Q: The target is a WYL domain-containing protein from Sinobaca, possibly just one domain of it.

Target sequence: MEGILERAMEEQAPVQLVYESKSGITQRTITIYKNDTERIIAYCHSKKAVRSFRKRCILAVQPIKKRYPAVI

Starting nanobody, numbered sequentially: QVQLVESGGRLVQTGGSLRLSCAASGDTSSIYLDGWFRQAPGKEREFVAAIRVGDGNTYYADSVAGRFTISRDNAKNTVALQMNSLKPEDTAIYYCAARSSYSSSYGFGYWGQGTQVTVSS

Folding the sequences together gives this model.
């Protein structure tokens, strides 16, 4: 997970984040600006805002660059 | 130490249904979150569904929402994934995962060996 976060930040590549919050589990598309010890600072594309995410609450992260061909 | 064992993976036709099961054993009292992941050949493991043990709150990846249902039988210490309206895109190895309330690390700490699901057209 840490390696995926660091590479995504360096490349400014969007990732899908599965995140556990007080209100429940959500999936979010984010672009990471900062990767601190306990938190990441990221642009949340659905909220169109910069937000802080606790690393302990991250359940999964997946790079978005893996896509199916446009023609199947 | 927690052991997870999936079962139920098999070949099914498009539009069919399949139920996966995951049996948990060992020190399971601290598990507060169960999940399912899948990995198709040549792709990274992706999240499918999760359920919180305490309140039964569920979450699904967009690709399976409305077709898959995660559930937990606390008496049997089992987690199930009911998969309906199956598509060839659902073909993957499905993994059961669990997270302890004592975990200091990210993500899920316990994983099963996986069960193969193949959806034919």
């Amino acid at each position: 997970m840490e390696g995926i976060l660091e590479r995504a930040m360096e490349e400014q590549a969007p990732v899908q984040l599965v995140y556990e919050s007080k209100s429940g589990i959500t999936q979010r598309t984010i672009t990471i600006y900062k990767n601190d010890t306990e938190r990441i600072i990221a642009y949340c594309h659905s909220k169109k805002a910069v937000r802080s995410f606790r690393k302990r609450c991250i359940l999964a992260v997946q790079p978005i660059k893996k896509r199916y061909p446009a023609v199947i | 130490q927690v052991q997870l064992v999936e079962s139920g993976g098999r070949l099914v036709q498009t539009g069919g249904s399949l139920r996966l099961s995951c049996a948990a054993s060992g020190d399971t009292s601290s598990i507060y979150l169960d999940g399912w992941f899948r990995q198709a050949p040549g792709k990274e493991r992706e999240f499918v569904a999760a359920i919180r043990v305490g309140d039964g709150n569920t979450y699904y990846a967009d690709s399976v929402a409305g077709r898959f249902t995660i559930s937990r039988d606390n008496a049997k210490n089992t987690v199930a994934l009911q998969m309906n309206s199956l598509k060839p895109e659902d073909t993957a190895i499905y993994y059961c995962a669990a997270r302890s309330s004592y975990s200091s690390s990210y993500g899920f700490g316990y994983w099963g060996q996986g069960t193969q699901v193949t959806v034919s057209s």

A: All structures and outcomes here are model predictions; nothing has been measured.

Q: What happens when the binder's Arg52, in CDR2, changes to Tyr?

A: The mutant ranks higher and becomes the working design. Arg52 forms a salt bridge with the target's Glu20. Tyrosine hydrogen-bonds to Glu20 instead and lays its ring against target Ile25, while binder Leu33 also reaches Ile25 and Tyr106 meets target Ile58. Keeping a polar partner for Glu20 while covering a hydrophobic side chain probably outweighs the lost charge pairing.

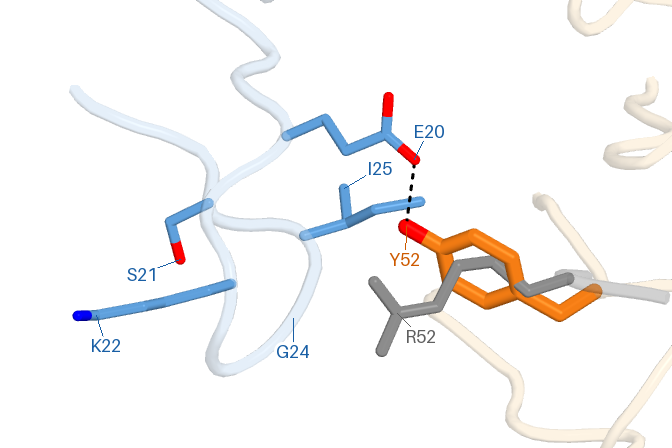
Arg52 to Tyr near target Glu20 and Ile25, with the old side chain gray, the new one orange and target residues blue. These views use one predicted model apiece and draw its polar contacts as dashes; a bond that most other predictions lack is treated as absent in the text.

Q: And Gly107 to Ile, in CDR3?

A: Predicted binding is far weaker, so glycine stays. Gly107 makes a backbone-to-backbone hydrogen bond with target Ile58, whereas the mutant cannot be placed reliably on the target. Such a close approach may leave no room for a branched side chain.

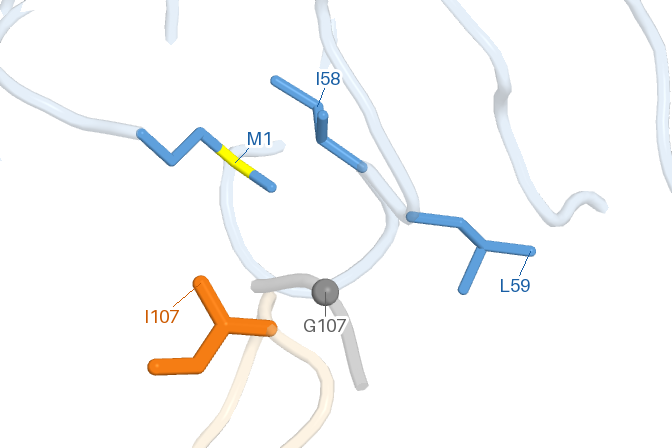
Gly107 to Ile, with target Met1, Ile58 and Leu59.

Q: What about Ser104 to Thr, Ser105 to Arg and Tyr106 to Pro, all in CDR3?

A: Predicted affinity rises, and all three join the working design. Positions 104 and 105 only graze target Arg56, before and after. Proline keeps tyrosine's packing on target Met1 and Ile58 but loses Lys55 and a hydrogen bond to Glu2's backbone. Binder Arg99 gains contact with target Leu59. A stiffer loop might help, though this mutant cannot apportion the credit.

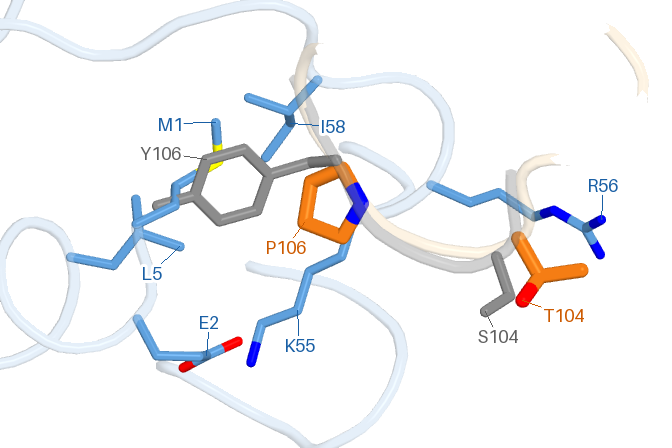
Tyr106 to Pro and Ser104 to Thr, near target Met1, Lys55, Arg56 and Ile58.

Q: Suppose Leu33, in CDR1, becomes Arg and Gly107 becomes Phe?

A: The pair is predicted to be very harmful and is dropped. Arg33 trades hydrophobic packing on target Ile25 and Leu59 for a salt bridge with Glu20, which binder Tyr32 no longer touches. Phe107 rests on target Met1 without the backbone bond to Ile58, and binder Phe37 loses target Ala60. Minor gains elsewhere do not compensate, and either change could be responsible.

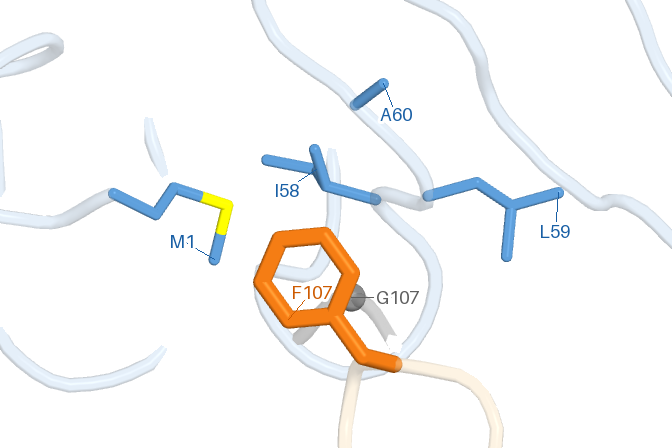
Gly107 to Phe, with target Met1, Ile58, Leu59 and Ala60.

Q: How does Leu33 to Ile fare?

A: It is inferior by the score, so leucine remains. Isoleucine still touches target Leu59 but loses Ile25. Branching closer to the backbone, it seems the wrong shape to span these two strand residues.

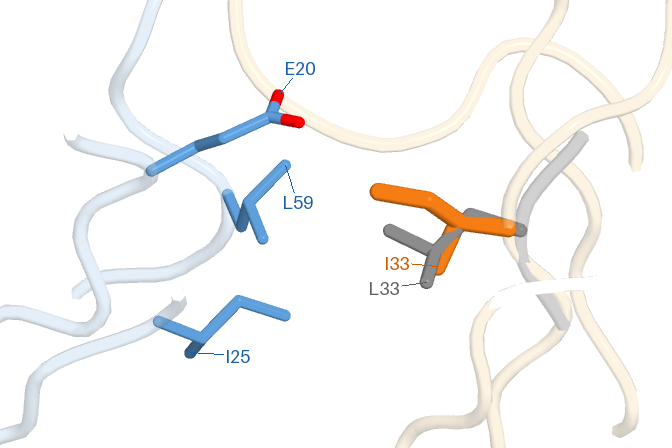
Leu33 to Ile, with target Glu20, Ile25 and Leu59.

Q: What of Tyr32 to His, in CDR1, with Gly107 to Pro?

A: This mutant ranks far lower and is discarded. No dependable binding arrangement emerges. Tyr32 normally packs against target Glu20 and hydrogen-bonds to it, which the shorter histidine may not manage. Proline lacks a backbone NH and restricts the chain, which could upset the pairing with target Ile58. The two effects cannot be separated.

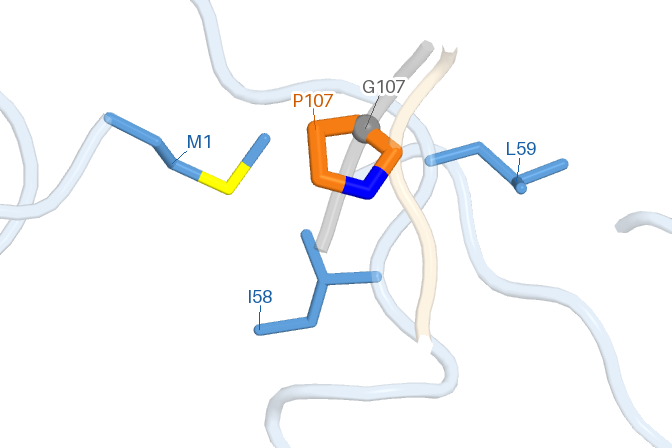
Gly107 to Pro laid onto the earlier design's pose, with target Met1, Ile58 and Leu59.

Q: And Val53 to Arg with Asp55 to Asn, in CDR2?

A: Predicted binding is stronger, and both enter the working design. Neither position touches the target consistently, before or after, so contacts do not explain the gain. The loop becomes more positive, but whether that matters is unknown.

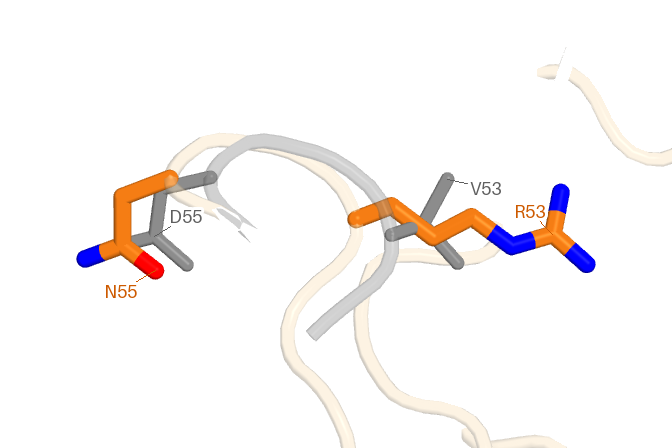
Val53 to Arg and Asp55 to Asn, with no target residue close enough to draw.

Q: What if Arg105 returns to Ser and Pro106 to Tyr?

A: Predicted affinity falls, so neither reversal is kept. Position 105 still just brushes target Arg56. Tyrosine retains target Met1 and Ile58, adds packing on Glu2 and Lys55, and hydrogen-bonds to Glu2's side chain and backbone. The richer contacts do not account for the decline.

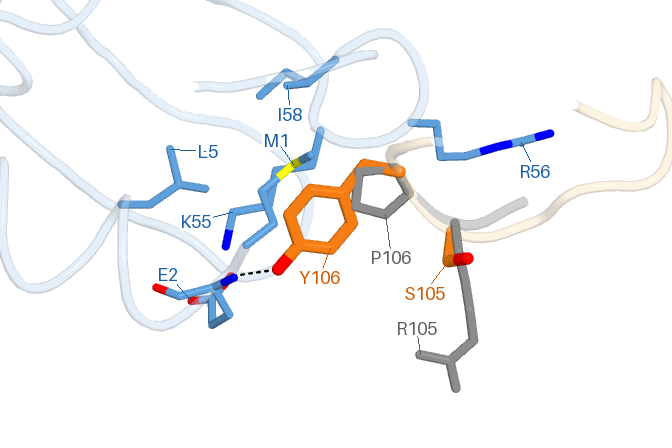
Pro106 to Tyr and Arg105 to Ser, near target Met1, Glu2, Lys55 and Arg56.

Q: How about Gly54 to Ser and Thr58 to Ala, in CDR2?

A: The ranking is about the same, and the working design stands. Neither position has a lasting target contact with either residue.

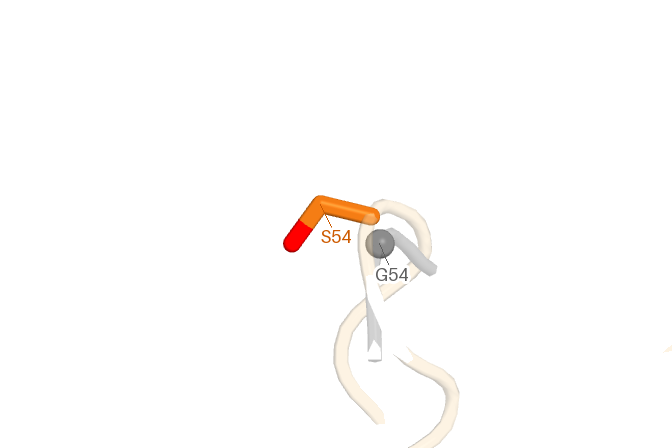
Gly54 to Ser, with no target residue within drawing range.

Q: What comes of Tyr32 to Asp, Tyr59 to His in CDR2, and Gly107 to Ser?

A: The mutant is far inferior by the score and is set aside. Asp32 loses target Glu20, which its negative charge may repel. His59 keeps tyrosine's packing on target Gly24 and Ile25, while Ser107 touches target Leu59 in place of bonding to Ile58. The binder shifts: its framework finds new contacts, but Phe47 and Tyr60 lose backbone hydrogen bonds to target Gln62 and Gln27, respectively, and Glu44 leaves target Pro63. No single change can be blamed.

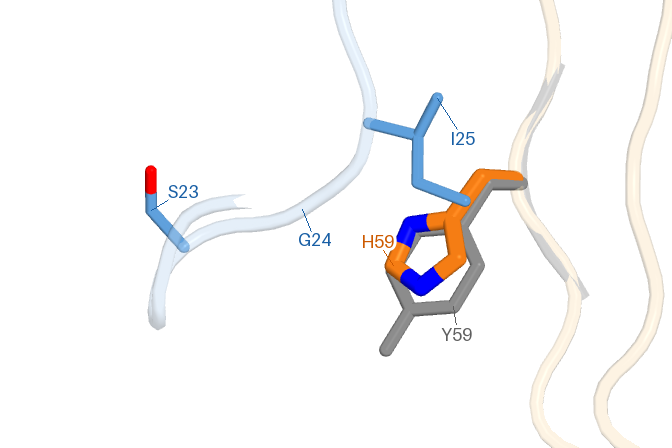
Tyr59 to His, with the old binder laid onto the new pose, near target Ser23, Gly24 and Ile25.

Q: And Gly54 to Ser and Thr58 to Ala, plus Ser101 to Arg in CDR3?

A: These are predicted to be harmless but bring no gain, so they are left out. Even the long arginine finds no steady partner on the target, nor do the other two.

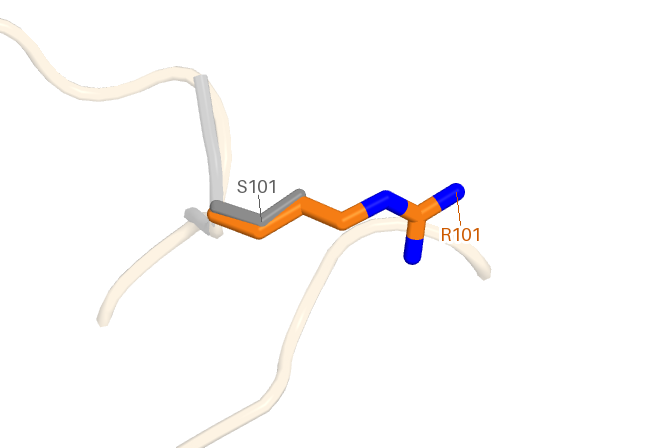
Ser101 to Arg, with no target residue near enough to show.

Q: Gly54 to Ser by itself?

A: Predicted affinity is essentially unchanged, and glycine stays. The added hydroxyl makes no persistent target contact.

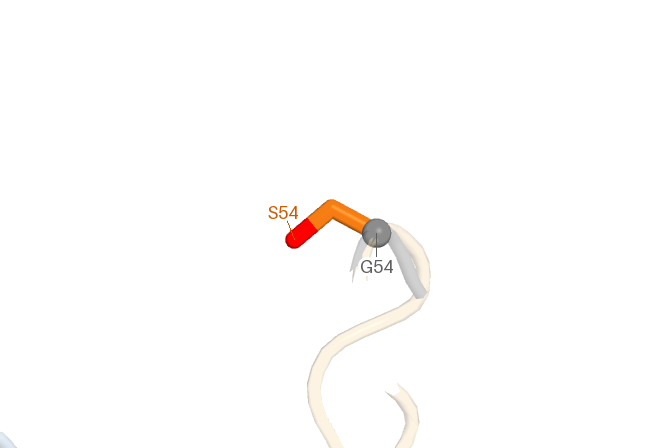
Gly54 to Ser alone, with no target residue close enough to draw.

Q: What about Ser100 to Asp with Ser101 to Arg, in CDR3?

A: The mutant ranks about level and is not adopted. Like the serines, neither charged residue engages the target steadily, which may be why both are tolerated.

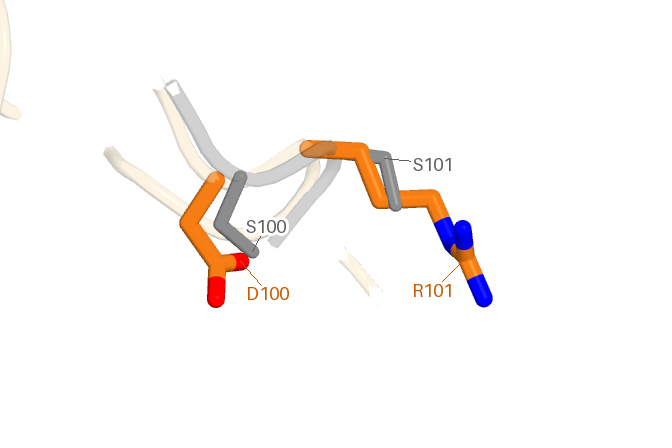
Ser100 to Asp and Ser101 to Arg, with no target residue in range.

Q: Thr58 to Ala alone?

A: Predicted binding is much the same, so threonine remains. Trimming this side chain removes no stable target contact.

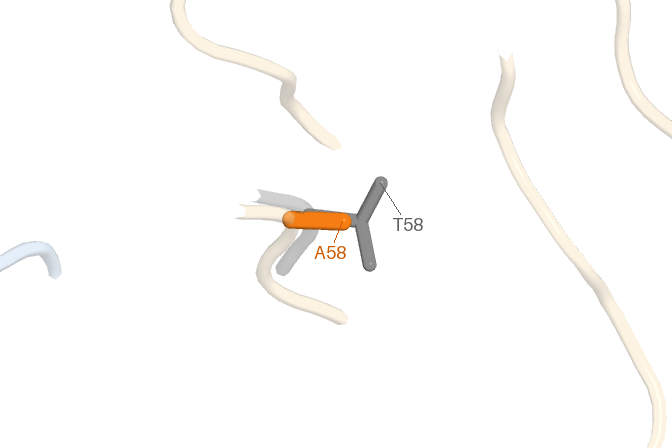
Thr58 to Ala, with no target residue near enough to show.

Q: What do Tyr59 to Phe and Thr104 to Val do?

A: Predicted affinity falls sharply, and both are rejected. The model finds no convincing placement for this mutant. Each change removes a hydroxyl: Tyr59 lies against target Gly24 and Ile25, while Thr104 merely skims target Arg56. Tyr59's closer involvement makes it the likelier cause, but neither is tested alone and those contacts show no role for either hydroxyl.

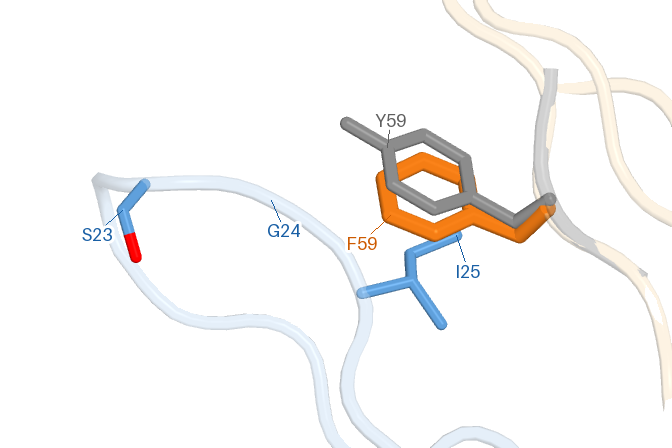
Tyr59 to Phe laid onto the earlier design's pose, with target Ser23, Gly24 and Ile25.

Q: And Gly54 to Ser, Thr58 to Ala and Ser100 to Asp together?

A: By the score this is roughly a tie, so the working design holds. All three positions remain without steady target contacts.

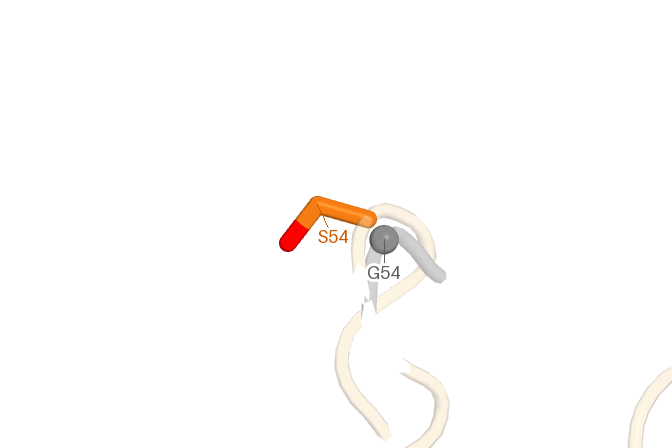
Gly54 to Ser, with no target residue close enough to appear.

Q: What if Gly54 to Ser accompanies Pro106 to Tyr?

A: The mutant ranks lower and is not kept. Ser54 stays clear of the target. Tyr106 again adds target Lys55 and hydrogen bonds to Glu2, and binder Lys43 meets target Lys65. Since Ser54 alone is neutral, suspicion falls on the tyrosine.

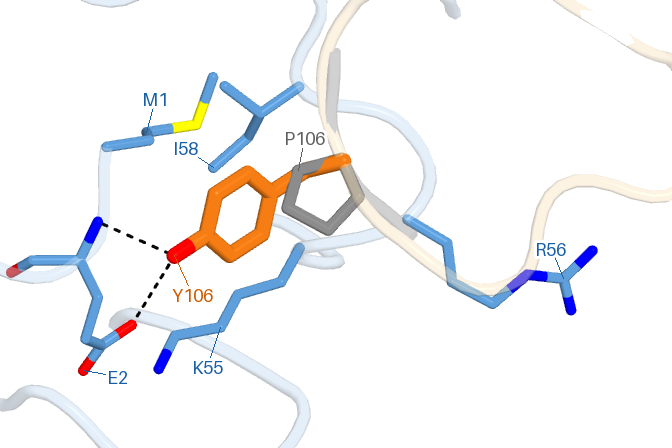
Pro106 to Tyr, with target Met1, Glu2, Lys55, Arg56 and Ile58.

Q: And Pro106 to Tyr on its own?

A: It is predicted to be harmful, so proline stays. Tyrosine covers target Met1, Lys55, Arg56 and Ile58 and hydrogen-bonds to Glu2, yet loses to a residue touching only Met1 and Ile58. This isolates proline's advantage. It may hold CDR3 in a shape that suits the neighbouring Gly107 backbone bond.

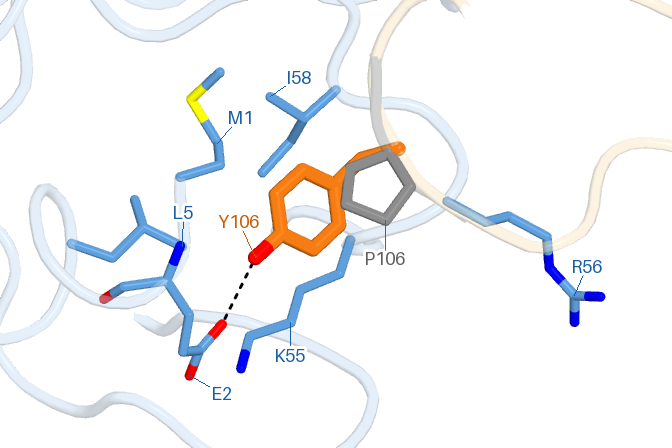
Pro106 to Tyr alone, near target Met1, Glu2, Lys55, Arg56 and Ile58.

Q: What about Thr104 to Phe with Pro106 to Tyr?

A: Predicted binding is weaker, and neither is adopted. Despite its size, Phe104 only grazes target Arg56, as threonine does. Tyr106 packs on target Met1 and Lys55 and bonds to Glu2, but loses Ile58. The result fits the preference for proline.

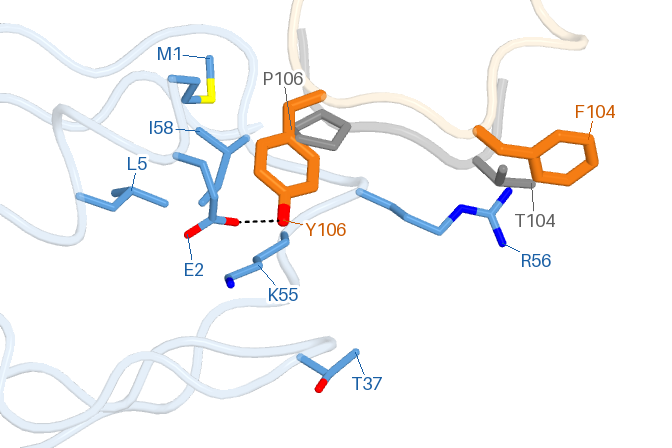
Pro106 to Tyr and Thr104 to Phe, near target Met1, Glu2, Lys55 and Arg56.

Q: Which design comes out best?

A: The working design carrying Arg52 to Tyr, Val53 to Arg, Asp55 to Asn, Ser104 to Thr, Ser105 to Arg and Tyr106 to Pro. It ranks far higher than the start, and its predicted interface is moderately confident.

Its sequence: QVQLVESGGRLVQTGGSLRLSCAASGDTSSIYLDGWFRQAPGKEREFVAAIYRGNGNTYYADSVAGRFTISRDNAKNTVALQMNSLKPEDTAIYYCAARSSYSTRPGFGYWGQGTQVTVSS

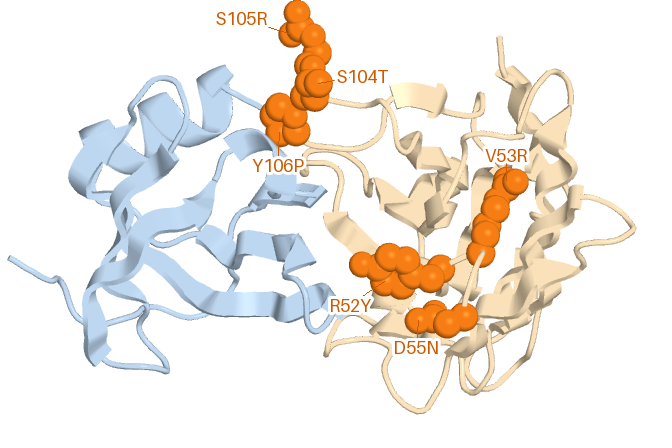
The whole final complex, with the target pale blue, the binder pale orange and side chains that differ from the start as orange spheres.

Q: What does this target want from a binder?

A: The predictions favor tyrosines at binder positions 32 and 52 hydrogen-bonding to target Glu20, with Tyr52 also covering Ile25. They favor Leu33 spanning target Ile25 and Leu59, and retaining Tyr59 against target Gly24 and Ile25.

In CDR3, they favor compact Pro106 against target Met1 and Ile58, and Gly107 pairing with Ile58's backbone. Binder Arg99 bonds to target Arg56's backbone and, with Phe108, packs on target Leu59. Framework Phe37, Glu44, Phe47 and Tyr60 complete the modelled interface, though none is varied. Arg53 and Asn55 help as a pair for unclear reasons, while positions 54, 58, 100 and 101 tolerate the changes tried.

Above all, the predictions argue against replacing Gly107: every mutant doing so ranks far lower, although only isoleucine is tested alone. They also discourage isoleucine at 33, tyrosine at 106, and removing the hydroxyls at 59 and 104 together.